User: The target is a DUF2630 family protein from Actinomycetes: MYAGRRSDPGRHEHLTVLLDEVHSARARLESARHDKRLAEQQALRQALLDALDAYADALAAAGVPLPHRLRSEIDLYRGLRGRG

The starting binder is a nanobody, numbered sequentially along its chain rather than by an antibody scheme: EVQLVESGGGLVQPGGSLRLSCAASGFTLDLYWMSWVRQAPGKGLEWIGRIFPLGGTIYNPSLKSLVTISRDNSKNTLYLQMNSLRAEDTATYYCARNSGSGSASYTGTAGLDYWGQGTTVTVSS

Backbone model:
């Protein structure tokens, strides 16, 4: 089993799954903000951070540099979580 | 209070199939990463796979052809379907929730904060 190759079909599937999770988490958070459902927003921000972290991990495993915008987004949501 | 209760284990013949259930309470399954993990007698933990909030799944490559993870959000219940079982699949099977804090890995057992008690599967003729 050859691990770590960027074009490995298994890694492409992981990136696709995780990117879809990022998009879904963003959409859920935006919907809650739009509808002013304040009680949900903290959990939805955490869910987005989790999805972003997973996608970043998958990019690293594939040897792909983490885009600056994605790093900035991760840092933003970590700060909103209260330095945890 | 977060609680996970696995069920569906038992004795099964080689080549057989079994579906395990994991009933969750105290949280909504589709907001968290959920995993199945197993431990064969005398061995370490082996991560089976993970289901993500949108319903996507990622599996341990060694087990990918043998297992399917699914979820019924209306019952807040996670499932593990296992097929073509062999003696080597004898183990205690756990469902677990990922905390989201302190894990950079989307695979493996790191960051699993709440575990069920486990359900035992024995594959024997």
């Amino acid at each position: 089993m050859y691990a770590g190759r960027r074009s490995d079909p298994g890694r492409h599937e992981h990136l696709t799954v995780l990117l879809d999770e990022v998009h879904s988490a963003r959409a859920r958070l935006e919907s809650a903000r739009h509808d002013k459902r304040l009680a949900e927003q903290q959990a939805l921000r955490q869910a987005l951070l989790d999805a972003l972290d997973a996608y970043a991990d998958a990019l690293a495993a594939a040897g792909v540099p983490l885009p600056h915008r994605l790093r900035s987004e991760i840092d933003l949501y970590r700060g909103l979580r209260g330095r945890g | 209070e977060v609680q996970l209760v696995e069920s569906g284990g038992g004795l099964v013949q080689p080549g057989g199939s079994l579906r395990l259930s994991c009933a969750a309470s105290g949280f909504t399954l589709d907001l968290y990463w959920m995993s199945w993990v197993r431990q064969a007698p005398g061995k370490g933990l082996e991560w089976i796979g993970r289901i993500f909030p949108l319903g996507g799944t990622i599996y341990n490559p060694s087990l990918k052809s043998l297992v399917t993870i699914s979820r019924d959000n209306s019952k807040n219940t996670l499932y593990l379907q296992m097929n073509s079982l062999r003696a080597e699949d004898t183990a205690t099977y756990y469902c677990a929730r990922n905390s989201g804090s302190g894990s950079a890995s989307y695979t493996g057992t790191a960051g699993l904060d709440y575990w069920g008690q486990g359900t035992t599967v024995t594959v024997s003729s």

What does the site look like?

Expert: The site is a mostly helical surface mixing nonpolar and charged residues. All structures and binding outcomes here are computed, with no experiments behind them.

The binder's CDR2 residues F52, L54 and I58 lie along the target from H14 to S24. In CDR1, W33 rests on target D50 and A54, while Y106 in CDR3 meets target H14, L18, A54, D57 and A58. Salt bridges join binder D30 to target R28 and binder K64 to target E13.

User: Call the best design so far the parent sequence. Is the T57I, I58L mutant a predicted improvement or a regression?

Expert: A large predicted regression. Binder position 57 only grazes target V17 either way. L58 keeps target H14 and V17 but loses L18. The binder also loses D30's salt bridge to target R28 and Y106's hydrogen bond to target H14, so the cost may lie partly away from the edits.

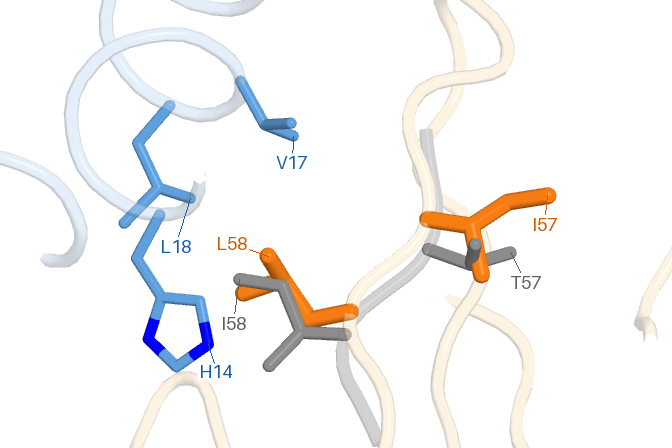
T57I and I58L near target H14, V17 and L18, with old side chains gray, new ones orange and target residues blue. Throughout, dashed lines are the polar contacts of just the one model drawn; only those that persist from model to model count as bonds in the text.

User: Could L54A with I58L give the binder a tighter modelled hold?

Expert: Yes, a tighter hold is predicted, and both edits enter the parent sequence. Binder A54 gives up leucine's contacts with target D20 and S24 but keeps its packing and backbone hydrogen bond with E21. Neighboring P53 now meets target E21 too, perhaps because a smaller side chain lets the loop settle. Binder position 58 trades target L18 for E13.

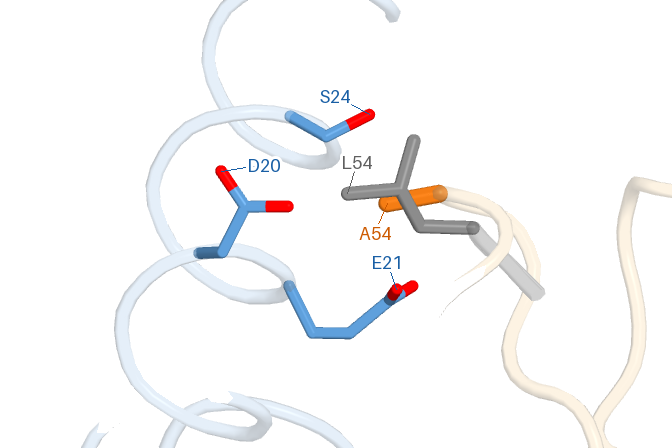
L54A beside target D20, E21 and S24.

User: Is the F52N, G102S mutant expected to be a weaker or stronger partner?

Expert: Far weaker, by prediction. Binder F52 covers target V17, L18 and E21, while G102 in CDR3 hardly reaches the target. The mutant cannot be placed reliably, so its contacts are unknown, but small, polar asparagine seems a poor substitute for a ring over nonpolar residues.

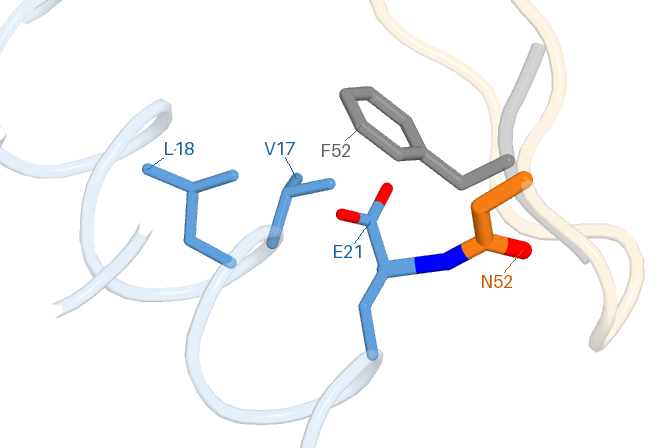
F52N with target V17, L18 and E21.

User: Does F52I with G100H improve or worsen predicted binding?

Expert: It greatly worsens predicted binding. In CDR3, H100 hydrogen-bonds to target Q46 and D50, which glycine only brushes. However, binder I52 loses target L18, W33 moves from target D50 to L18, and D30 loses both bonds to target R28. The new polar contacts apparently do not repay those losses.

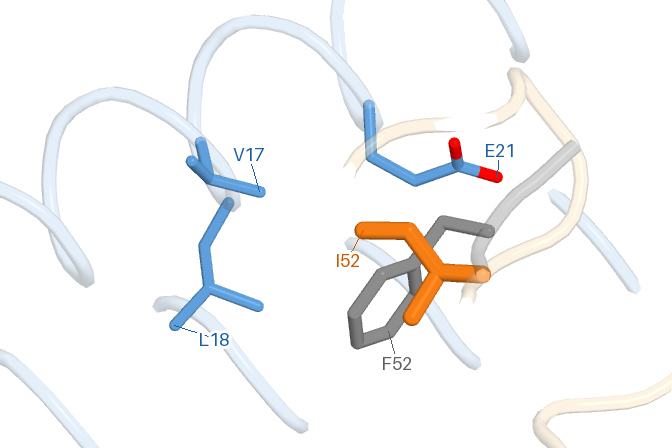
F52I against target V17, L18 and E21.

User: Could G56L with G102A tighten the computed hold?

Expert: No, the computed hold is much looser. Binder L56 reaches target V17 and D20, where glycine only skims V17, and position 102 stays peripheral. Binder L31 gains target L44, but binder A54 stops packing against target E21. Leucine may be too bulky for this part of CDR2.

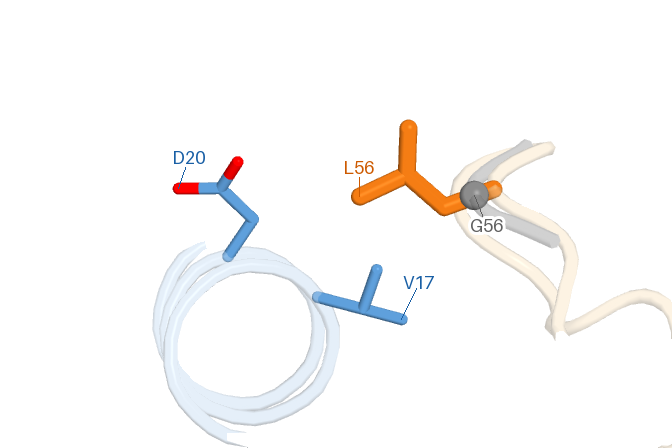
G56L beside target V17 and D20.

User: Does L31D with L58K make a weaker or stronger predicted partner?

Expert: A far weaker predicted partner, with no dependable placement. In the parent sequence, L31 sits loosely by target R28, L44 and A47, and L58 lies on target E13, H14 and V17. Both edits bring charge to partly nonpolar surroundings, which may be costly.

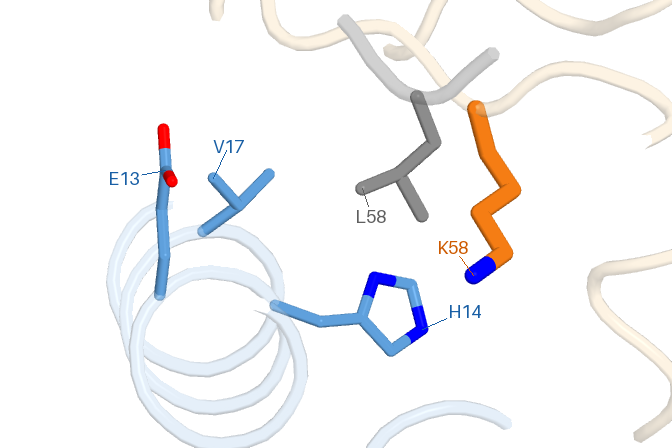
L58K with target E13, H14 and V17.

User: Is W33Y with L58H an improvement or a regression?

Expert: A large regression in predicted binding. Binder W33 normally covers target D50 and A54, and L58 reaches target V17 and its neighbors. The mutant's arrangement is uncertain, though a smaller ring at 33 and a more polar residue at 58 could weaken both patches.

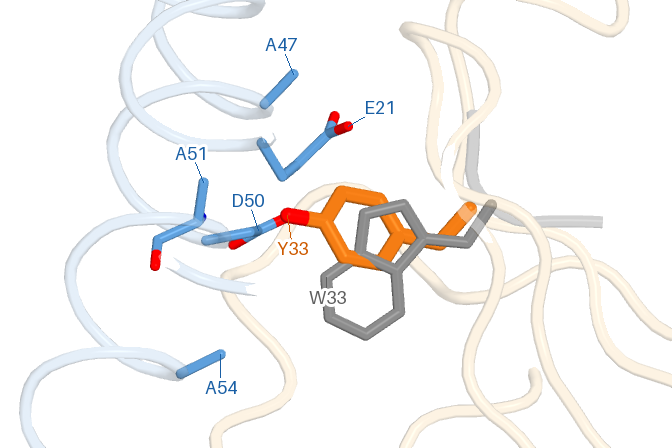
W33Y among target E21, A47, D50, A51 and A54.

User: Could W33N with P53N give a firmer modelled grip?

Expert: No, the modelled grip is much looser. Binder N53 makes backbone hydrogen bonds to target E21 and R28 and touches A47, whereas proline leans on E21. But N33 scarcely reaches target D50, and F52 loses target V17. Despite added contacts from binder L31 and G56, the broad tryptophan surface seems hard to replace.

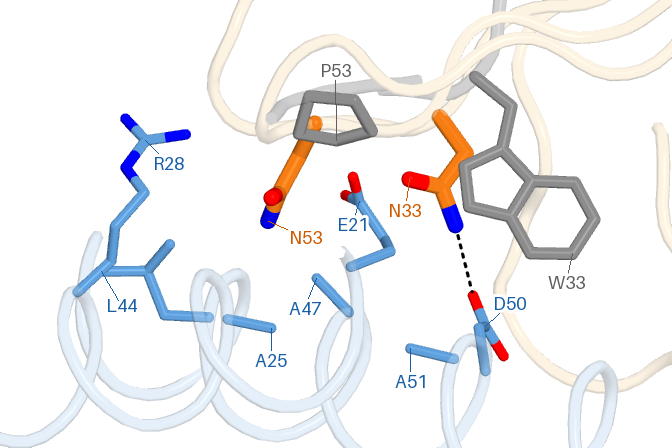
W33N and P53N near target E21, R28, A47 and D50.

User: Is the F52L, A54D mutant predicted to be weaker or stronger?

Expert: Weaker, the prediction suggests. Binder L52 keeps target E21 but loses V17 and L18. D54 retains the backbone bond to target E21 and adds another hydrogen bond, yet puts its negative charge close to that glutamate. Repulsion and reduced nonpolar cover could both contribute.

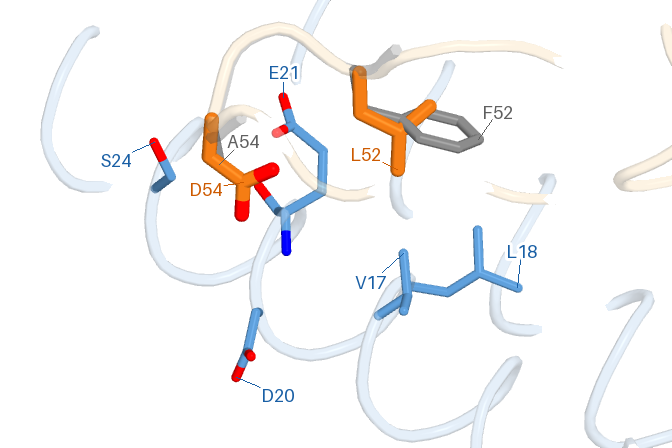
F52L and A54D by target V17, L18, E21 and S24.

User: Is F52Y with T57M a step forward or back?

Expert: A long step back in predicted binding. Binder Y52 meets target V17, L18 and E21 just as phenylalanine does, and M57, like threonine, is barely involved. The contacts do not explain this result.

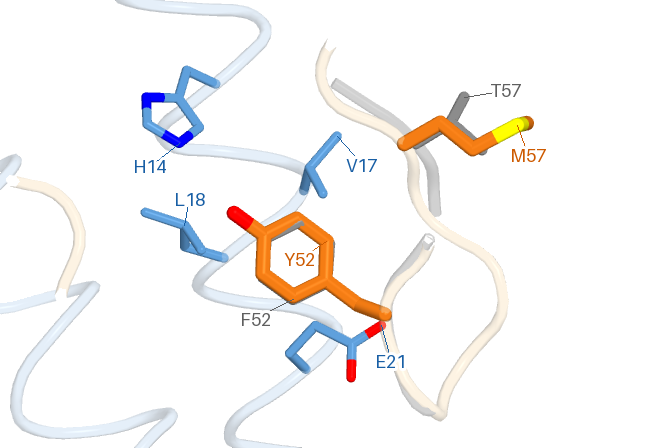
F52Y and T57M near target H14, V17, L18 and E21.

User: Could A54T with Y106L tighten the predicted hold?

Expert: No, it is predicted to loosen greatly. Binder T54 adds a hydrogen bond to target E21. L106 keeps target H14 and L18 but loses tyrosine's hydrogen bond to H14 and its reach to A54, D57 and A58. Binder F52 also loses target L18. Leucine seems too short to span the patch under CDR3.

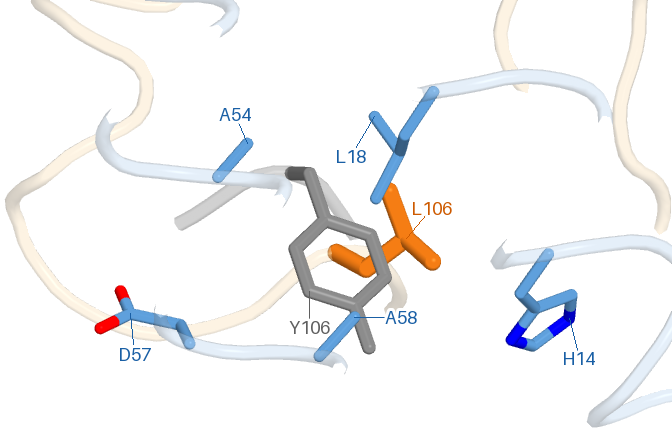
Y106L with target H14, L18, A54, D57 and A58.

User: Is the G56A, T57I mutant expected to be a weaker or stronger partner?

Expert: Stronger, by prediction, so both edits join the parent sequence. Unlike glycine, binder A56 nestles against target V17 and E21, with a backbone hydrogen bond to E21. I57 remains marginal. Binder L31, P53 and A54 gain target A43, A47 and S24 respectively, while the latter two stop packing against target E21 and F52 leaves target V17. The added methyl may reseat the loop, though neither edit is tested alone.

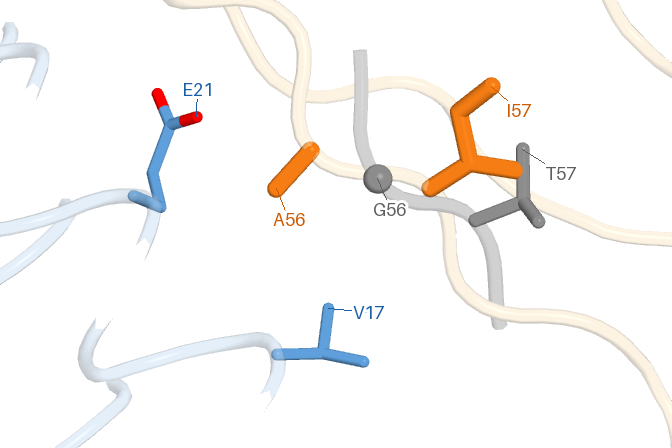
G56A and T57I beside target V17 and E21.

User: Is A54N with L58I an improvement or a regression on this parent sequence?

Expert: A large predicted regression. Binder N54 swaps packing against target S24 for an extra hydrogen bond to E21, and I58 loses target V17. The binder shifts, and D30 loses both bonds to target R28, which may outweigh the local gain.

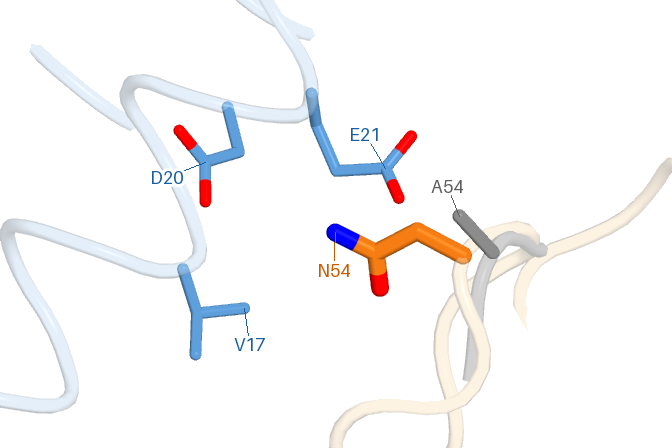
A54N near target V17, D20 and E21, with the old binder laid onto the new pose.

User: Could P53D with L58Y give a tighter computed hold?

Expert: No, a far looser computed hold. Binder Y58 keeps target H14 and V17 and adds E13. D53 gains a backbone bond to target E21, but loses proline's contact with A47 and brings a like charge near E21. Repulsion or a more flexible loop could be responsible.

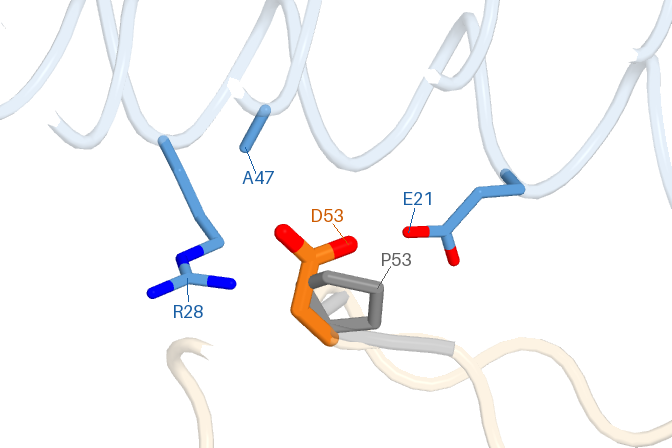
P53D among target E21, R28 and A47.

User: Does D30E with F52P make a weaker or stronger modelled partner?

Expert: Much weaker, as modelled. Binder E30 keeps its charge but loses the salt bridge and backbone bond to target R28. P52 loses target L18, the binder moves, and G55's backbone bond to target E21 disappears. Proline may distort CDR2, so the loss at R28 need not come from glutamate's extra length.

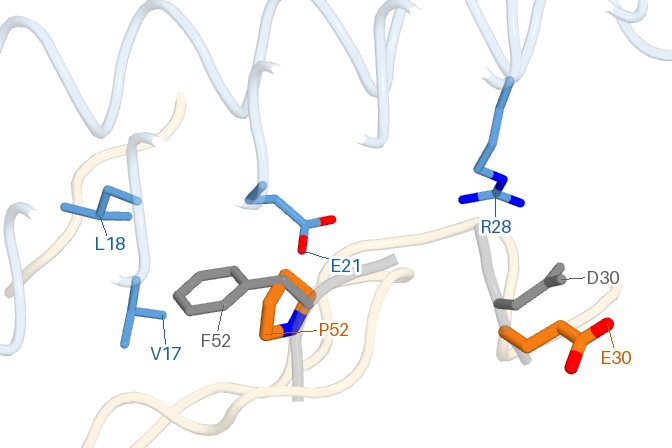
D30E and F52P with target V17, L18, E21 and R28.

User: Does A54L with S101Y improve or worsen predicted binding?

Expert: Predicted binding worsens sharply. In the parent sequence, A54 sits by target E21 and S24, and S101 in CDR3 only brushes target Q46 and D50. Both edits add bulk, but without a trustworthy structure for the mutant, crowding is only a guess.

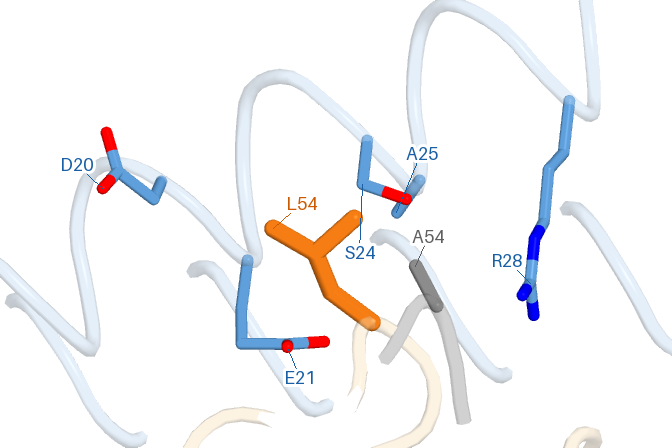
A54L near target D20, E21, S24, A25 and R28.

User: Could G55A with Y106F firm up the predicted grip?

Expert: No, the predicted grip is far looser. Binder A55 keeps the backbone bond to target E21, and F106 touches the same residues as tyrosine. Binder A56 loses target V17, but otherwise the contacts explain little. Glycine's backbone freedom or tyrosine's hydroxyl may matter.

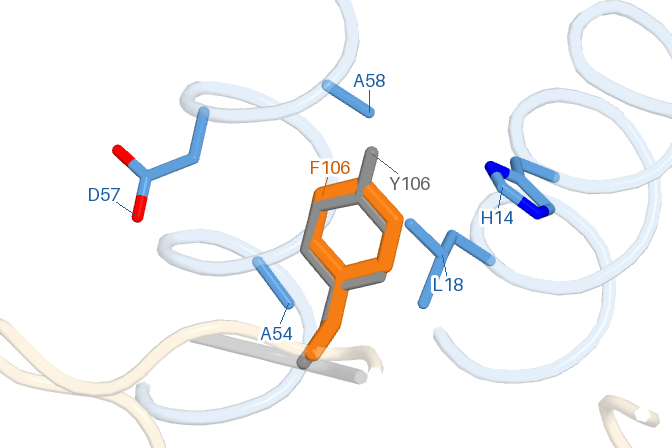
Y106F against target H14, L18, A54, D57 and A58.

User: Is the A54Y, G100A mutant computed to be weaker or stronger?

Expert: It is computed to be much weaker. Binder Y54 extends beyond target S24 to pack against E21, A25 and R28, while position 100 stays peripheral. Meanwhile, D30 loses both bonds to target R28, and L31 leaves target A43. The ring may win its contacts at CDR1's expense.

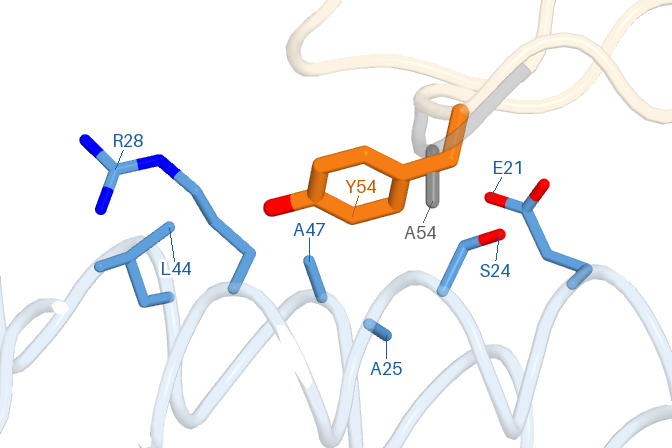
A54Y among target E21, S24, A25 and R28.

User: Is P53Y with A56V an improvement or a regression?

Expert: A large predicted regression. Binder P53 ordinarily engages target R28 and A47, and A56 fits against target V17 and E21. No reliable arrangement emerges for the mutant, possibly because these positions lack room for larger side chains.

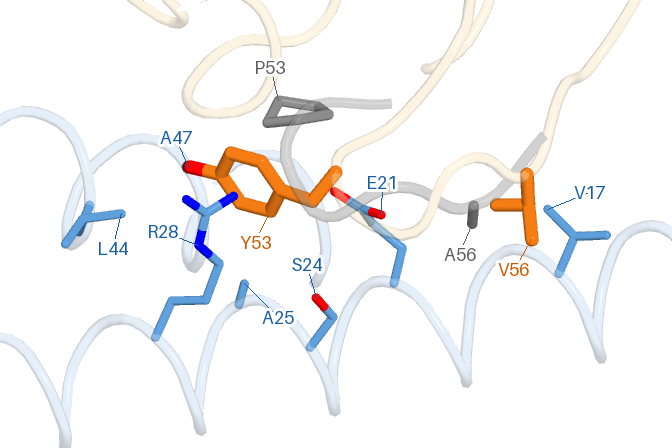
P53Y and A56V near target V17, E21, R28 and A47.

User: Which design is best overall?

Expert: The one carrying L54A, G56A, T57I and I58L, all in CDR2. It is predicted to bind far better than the start, with a confidently modelled interface in which binder P61 and T107 also touch target Y2.

Its sequence is: EVQLVESGGGLVQPGGSLRLSCAASGFTLDLYWMSWVRQAPGKGLEWIGRIFPAGAILYNPSLKSLVTISRDNSKNTLYLQMNSLRAEDTATYYCARNSGSGSASYTGTAGLDYWGQGTTVTVSS

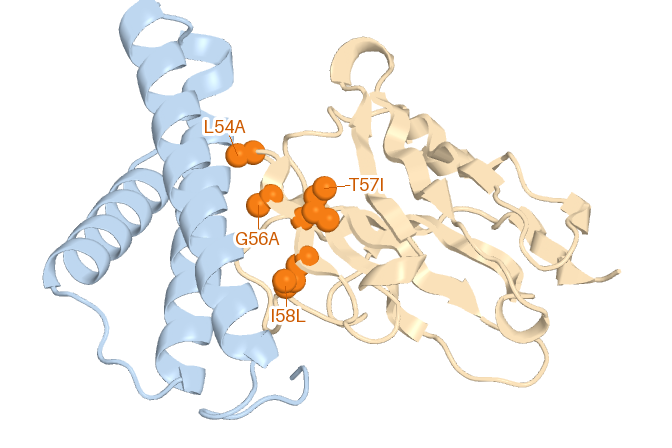
The final complex, with the target pale blue, the binder pale orange and side chains that differ from the start as orange spheres.

User: What does this target want from a binder?

Expert: The edits come in pairs, so preferences at single positions are inferred. The predictions favor keeping the binder's aromatics: W33 over target D50 and A54, F52 over target L18 and E21, and Y106 spanning target H14, L18, A54, D57 and A58. Even mutants with similar rings there fare poorly.

They also favor a compact CDR2, with P53, A54, G55 and A56 offering backbone hydrogen bonds to target R28 and E21, and nonpolar L58 against target H14 and V17. Acidic D30 and basic K64 on the binder pair with target R28 and E13.

The predictions argue against bulk at binder positions 53 to 56, negative charge beside target E21, and new contacts that come at the cost of aromatic packing or the bonds to target R28.